Side-chain substitutions in a nanobody against an Amycolatopsis kinase

The target was a serine/threonine protein kinase from Amycolatopsis, possibly a single domain of it: MENRTVYRAEDGEHVGYVVPAPDTRWQALTVFGYPLGGPAAFDDSVALLEAEGLAVLAERWSVKHGEDWVTCRLVETSPEAVVVQINDFGAEDFGKNLRLERPGPDVLKRV

The starting nanobody, numbered sequentially like the target, was: EVQLVESGGGLVQPGGSLRLSCAASGFRFSLSAFSWVRQAPGKGLEWIGRIDLYGDTKYNPSLKSLVTISRDNSKNTLYLQMNSLRAEDTATYYCAKERPFVRDGDNFENLRYWGQGTTVTVSS

Predicted structure:
Amino acid sequence: MENRTVYRAEDGEHVGYVVPAPDTRWQALTVFGYPLGGPAAFDDSVALLEAEGLAVLAERWSVKHGEDWVTCRLVETSPEAVVVQINDFGAEDFGKNLRLERPGPDVLKRV
Amino acid sequence: EVQLVESGGGLVQPGGSLRLSCAASGFRFSLSAFSWVRQAPGKGLEWIGRIDLYGDTKYNPSLKSLVTISRDNSKNTLYLQMNSLRAEDTATYYCAKERPFVRDGDNFENLRYWGQGTTVTVSS
């Protein structure tokens, strides 16, 4: 039992996953495997996903593009990847989509 | 519970215009994508177009010049503007909620929740 898919009870939407963490805790992950919050009790990690799992995807993000961080928005998600669109007016690649495979906080972060 | 309720249908003359509304409740409207779909009497479903959470639209190419989809997140309402209506546009019009962040708009299976429909009749 490696990870558990979480669906929001009210509307059945897929909101992410919880995976085992040390000391009988569970780590919440977004629908594309990105950490949300810290390890917590199973019910707390599930509750976090139900409350925020989709809302965080619609927030402002930044992606490391070359040496710089540029603002972006998320446009597609899957268990293995996320597609972001650069929406930083100062960025050379404004409007371009980037596919990121299982990005961590060193590549993609919330603003 | 997810609810979608269409309104604004009725009788309109050929060449006329009509704006349909879709009132939504029971979910976070601003985080959802939506489609409009129609069904003429005795015919199959025809996808009209979609609008995502950012307001970006895509349309059925055969209808693109005749329709405009918009949304008002402050009113939890989706709109379909139709212009230059013809008799063949007589149909029941449905709004449907799409799964978030899934770009598979050519598959009706991704339209999980549907309204009851509103009927538009284009006749003299």

All structures and outcomes described here were predicted by computation, and none was measured in an experiment.

The first step, L31I/D56F/P100N, had a strongly negative predicted effect. In the starting binder, L31 of CDR1 lay against target A55, D56 of CDR2 formed a salt bridge with target R73, and P100 of CDR3 rested on target E13 and L54. The variant could not be placed reliably on the target. Losing a charge pair or a loop-stiffening proline could explain this, but the three substitutions were not separated.

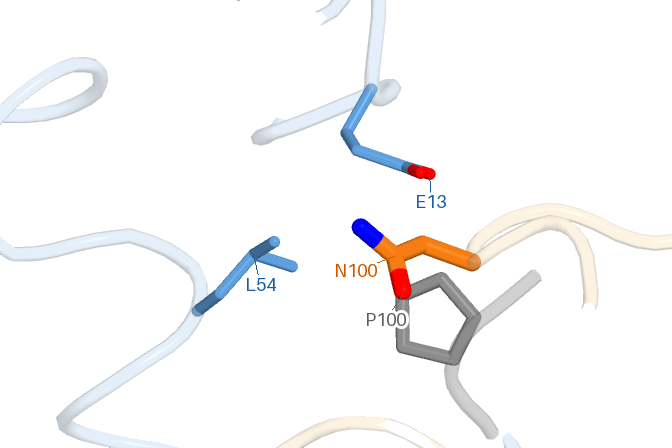
P100N overlaid on the earlier pose, with the old side chain in gray, the new one in orange, and target E13 and L54 in blue. Throughout, dashed lines are the polar contacts of just the one model drawn; the discussion ignores those that don't recur across predictions.

For R103A, the predicted effect was neutral. Arginine at this CDR3 position touched target E76, and alanine kept that contact, suggesting that the long, charged side chain added little in this setting. The starting design remained the current lead.

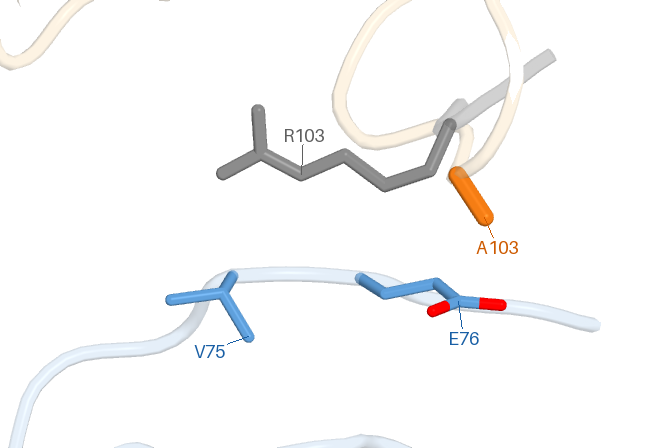
R103A beside target V75 and E76.

Y54K/F101E came next, and its predicted effect was sharply negative. Binder Y54 had packed against target R73 and L74 and hydrogen-bonded to the L74 backbone. Binder F101 had met target L57, L74 and T77, with a main-chain hydrogen bond to T77. With both rings replaced by charged groups, no dependable complex emerged, plausibly because charges are costly to bury against leucines.

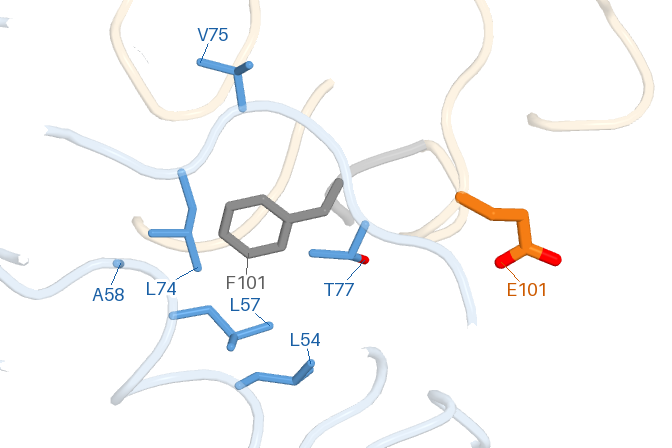
F101E overlaid on the earlier pose, among target L54, L57, A58, L74, V75 and T77.

The substitution S32F had a large positive predicted effect. The small CDR1 serine had made no lasting contact, whereas phenylalanine reached target E13 in a loop and L54 in a helix. The ring probably filled vacant space, covering the leucine and the nonpolar stem of the glutamate. Nearby, binder R112 now formed a salt bridge with target E13. This variant became the current lead.

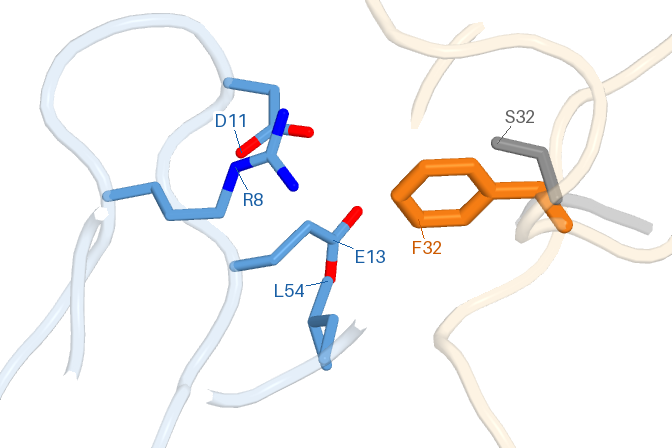
S32F with target R8, D11, E13 and L54.

On that background, F27Y/L31W was strongly negative in its predicted effect. Binder F27 had only grazed target R8 and D11, while binder L31 sat against the target's helical L54 and A55. The variant's placement was uncertain. Tryptophan may have been too bulky beside the helix, although the added hydroxyl at position 27 could also have contributed.

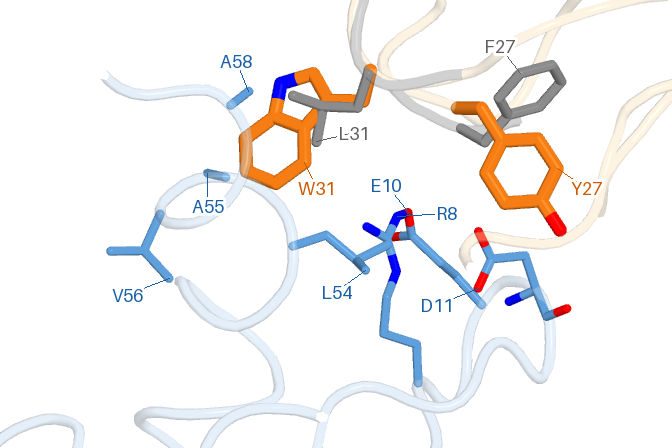
F27Y/L31W superimposed on the earlier pose, near target R8, E10, D11, L54, A55, V56 and A58.

R28Y produced a large negative predicted effect. Binder R28 had made only glancing contact with target R8 and A55, yet tyrosine there left no convincing binding arrangement. Those light contacts did not explain so large a loss.

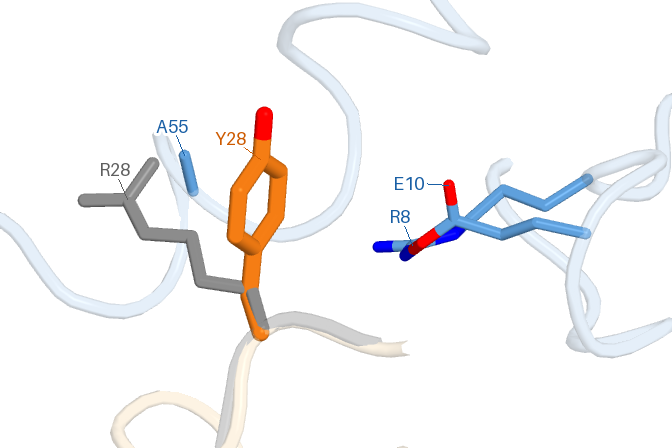
R28Y superimposed on the earlier pose, near target R8, E10 and A55.

The next step combined G26N/F32N/Y113H, and the predicted effect was heavily negative. It removed the binder ring lying on target E13 and L54, and replaced binder Y113, which had hydrogen-bonded to the backbone of target D11. Binder G26 had merely brushed target E10, though glycine can also permit turns that other residues resist. Any of these changes might account for the poorly defined complex.

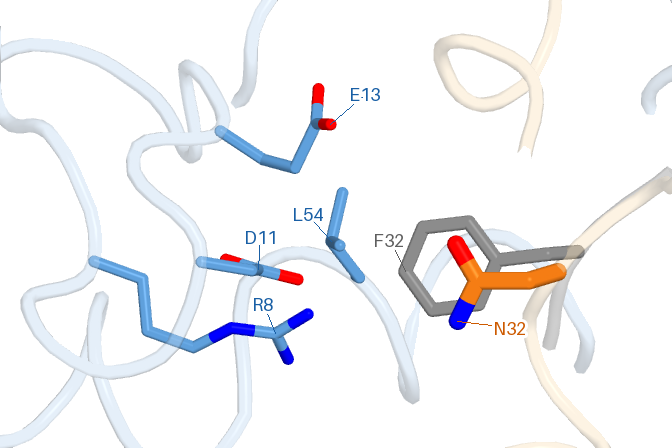
F32N with target R8, D11, E13 and L54.

With R99Y/R112E, the predicted effect was strongly negative. Binder R99 had scarcely reached target E13, but binder R112 had formed a salt bridge with it. The variant found no reliable position. Removing two positive charges and adding a negative one near the target's acidic loop probably turned attraction into repulsion.

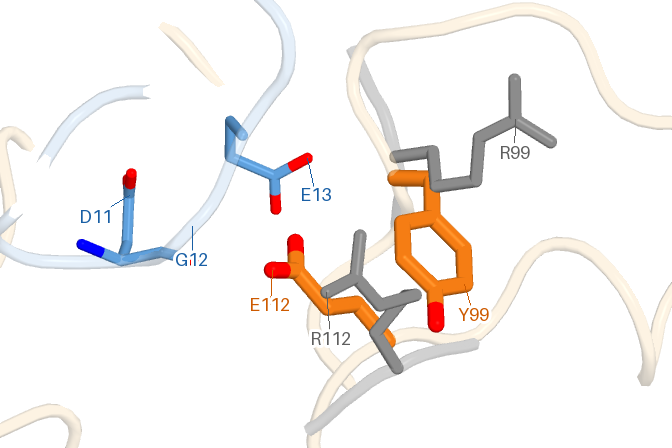
R99Y/R112E laid onto the earlier pose, beside target D11, G12 and E13.

E98N, in CDR3, had a large negative predicted effect. Neither glutamate nor asparagine held a steady contact with the target, but binder P100 lost its packing against target E13, and binder R112 lost its salt bridge to the same residue. E98 may therefore have acted indirectly, holding CDR3 in a shape that presented other side chains to the target.

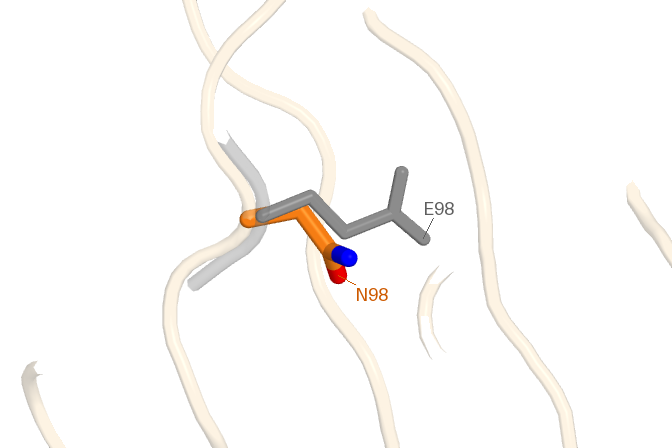
E98N, with no target residue close enough to be drawn.

The predicted effect of F32Q/K97H/F101I was severely negative. In the current lead, K97 formed salt bridges with target D11 and E13, F32 covered target E13 and L54, and F101 spanned target L57 and the strand from L74 to T77. The variant gave no trustworthy complex. Histidine is shorter than lysine and mostly uncharged, so weaker charge pairing may have compounded the loss of both phenyl rings.

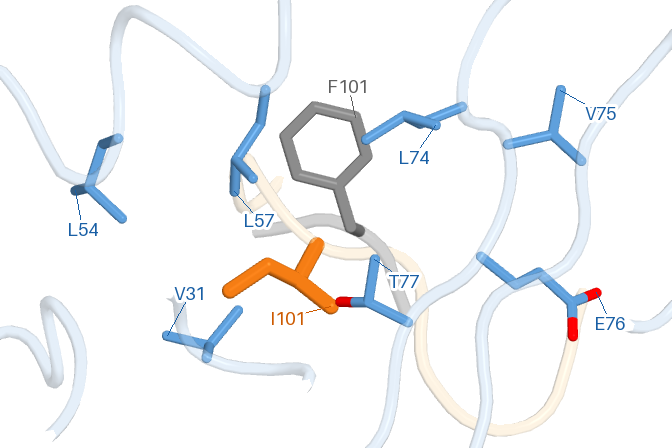
F101I among target V31, L54, L57, L74, V75, E76 and T77.

F32W/K97E/R112Y gave a strongly negative predicted effect. Both binder residues that had formed salt bridges with target E13 were replaced, one by a like charge, and the nanobody could no longer be positioned with confidence. Electrostatics offered a likely explanation, so this step did not establish whether position 32 could accommodate tryptophan.

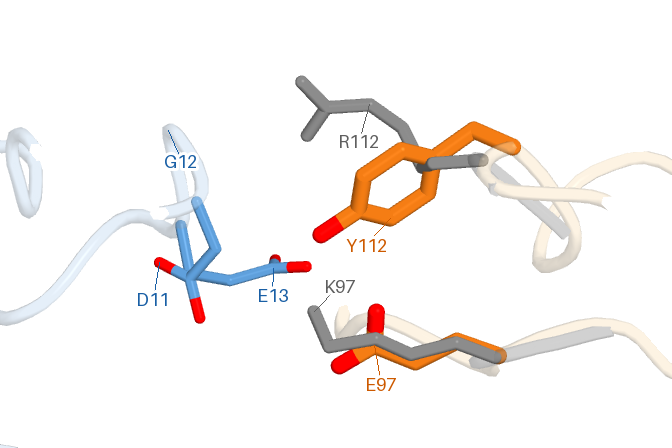
K97E/R112Y laid onto the earlier pose, beside target D11, G12 and E13.

For R103S/D106E, the predicted effect was positive. Binder R103 had packed against target E76 and by now also formed a salt bridge with it, and serine replaced these with a hydrogen bond. Binder position 106 had no steady target contact before or after. The contacts did not clearly explain the gain, and neither substitution could be credited alone. Both joined S32F in the current lead.

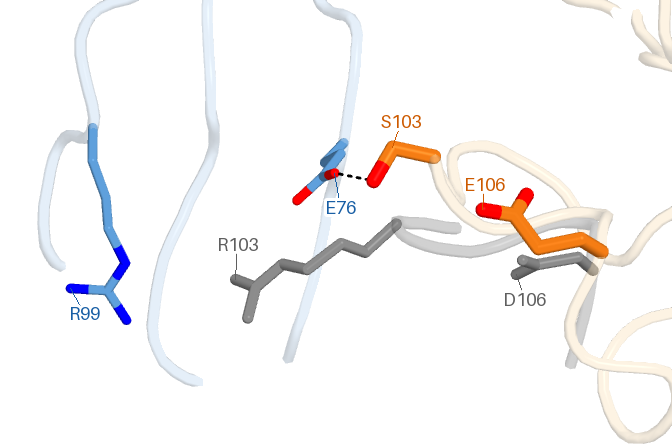
R103S/D106E with the target's E76 and R99.

Y54W followed, with a negative predicted effect. Tryptophan kept contact with target R73 and reached target A58, but gave up both the packing on target L74 and the hydrogen bond to its backbone. Binder F101 also lost contact with target V75. Tyrosine seemed the better match for this strand, perhaps because its hydroxyl could reach a backbone group that the larger indole could not.

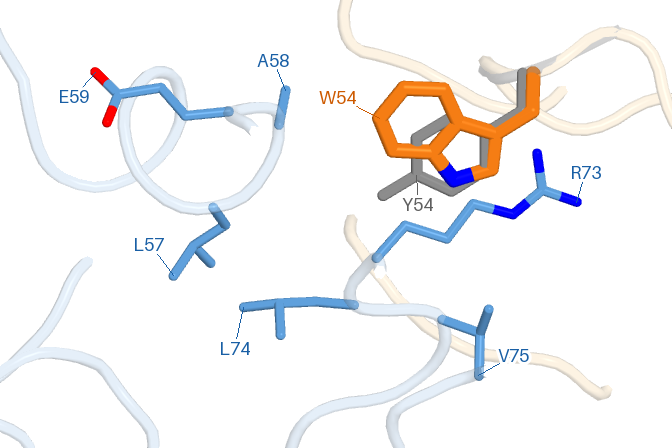
Y54W among target L57, A58, E59, R73, L74 and V75.

A large negative predicted effect accompanied L31V/D56W/R99Y. Valine shortened the binder side chain resting on target L54 and A55, tryptophan removed the charge paired with target R73, and tyrosine replaced an arginine at the fringe of target E13. No clear binding mode remained. As in the first step, binder positions 31 and 56 changed together, so their separate importance stayed unresolved.

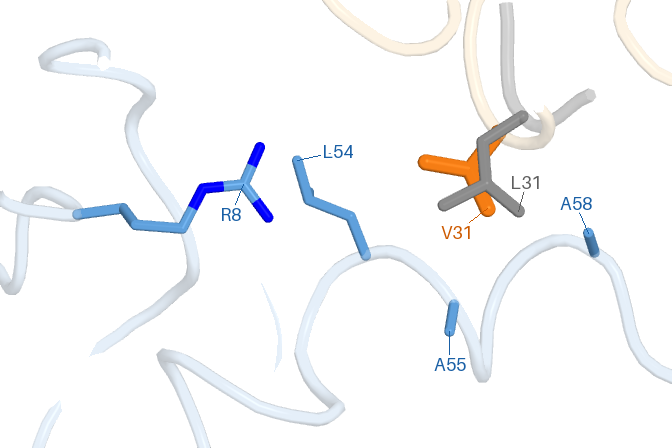
L31V overlaid on the earlier pose, near target R8, L54, A55 and A58.

G26P/F101V/Y113S had a sharply negative predicted effect. Binder F101 had contacted target L57, A58 and L74 through T77, a surface that valine was probably too small to cover. Serine was unlikely to reach the target D11 backbone as binder Y113 had, and proline may have strained the start of CDR1. The modelled complex was too uncertain to distinguish these possibilities.

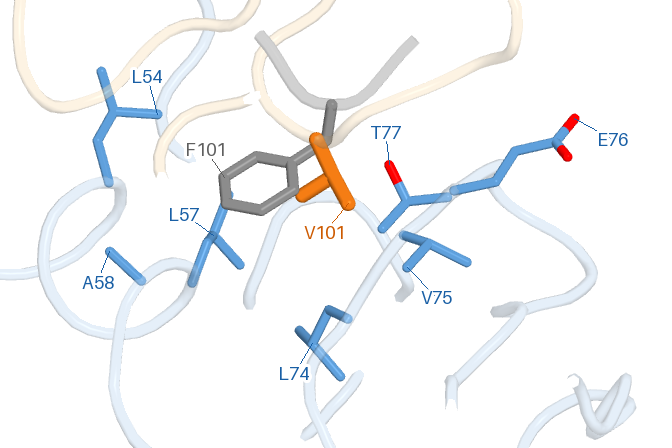
F101V overlaid on the earlier pose, among target L54, L57, A58 and L74 through T77.

When F101H was made alone, the predicted effect was strongly negative. Phenylalanine had bridged the target's helix and strand, and histidine left the nanobody without a dependable placement. The main-chain hydrogen bond to target T77 required no particular side chain in principle, so the smaller, more polar ring probably suited this largely nonpolar patch poorly. That reading also fitted the combinations containing glutamate, isoleucine or valine here, each of which lacked a large hydrophobic ring.

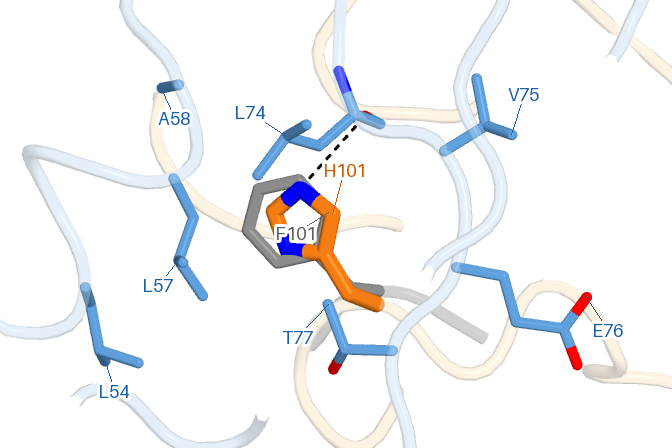
F101H among target L54, L57, A58 and L74 through T77.

The predicted effect of A33G/V102T/S103R was positive. Restored to the binder, R103 packed against target V75 and E76 and formed a salt bridge with E76 in place of serine's hydrogen bond. Binder position 33 made no steady contact in either form, position 102 still only skimmed target V75, and binder F101 lost its contact with that valine. Since arginine had earlier been removed without penalty, its value may have depended on its neighbours, or the gain may have come from the other two substitutions. All three were carried forward.

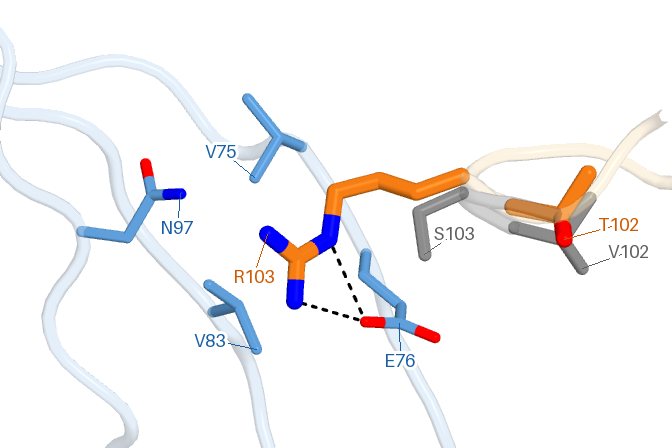
V102T/S103R with target V75, E76, V83 and N97.

That variant was the best overall. It differed from the start by S32F/A33G/V102T/D106E, with a large positive predicted effect in total and a confidently modelled interface. Its sequence was: EVQLVESGGGLVQPGGSLRLSCAASGFRFSLFGFSWVRQAPGKGLEWIGRIDLYGDTKYNPSLKSLVTISRDNSKNTLYLQMNSLRAEDTATYYCAKERPFTRDGENFENLRYWGQGTTVTVSS

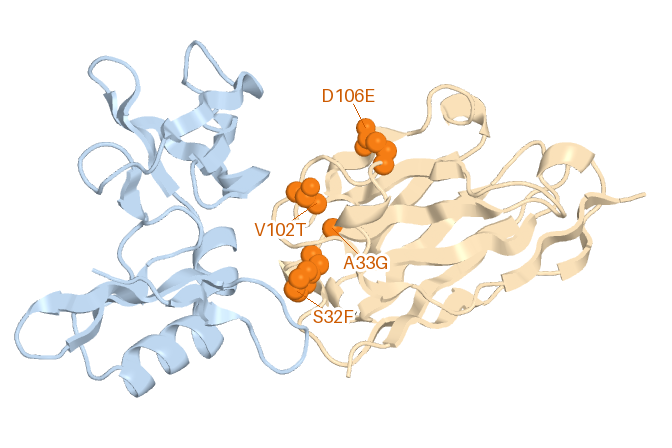
The whole final complex, with the target in pale blue, the binder in pale orange, and side chains that differ from the start as orange spheres.

The predictions favored a binder that covered the target's helix and adjoining strand with well-fitted aromatic side chains. Single substitutions supported phenylalanine at binder position 32 against target E13 and L54, phenylalanine at 101 between target L57 and the L74 to T77 strand, and tyrosine at 54 bonding to the target L74 backbone. Binder L31, L53 and P100 added nonpolar packing along the helix, although none was tested alone.

Around this core, the favored designs matched the target's polar groups: binder K97 paired with target E13, binder D56 paired with target R73, and binder Y113 bonded to the target D11 backbone. Evidence for these came only from contacts and combined substitutions, while binder position 103, beside target E76, accepted several side chains. The predictions argued against acidic replacements facing the target's D11 to E13 loop, smaller or more polar residues at binder positions 32 and 101, and tryptophan at 54. They also favored keeping binder R28 and E98, where having little direct contact did not make a residue safe to replace.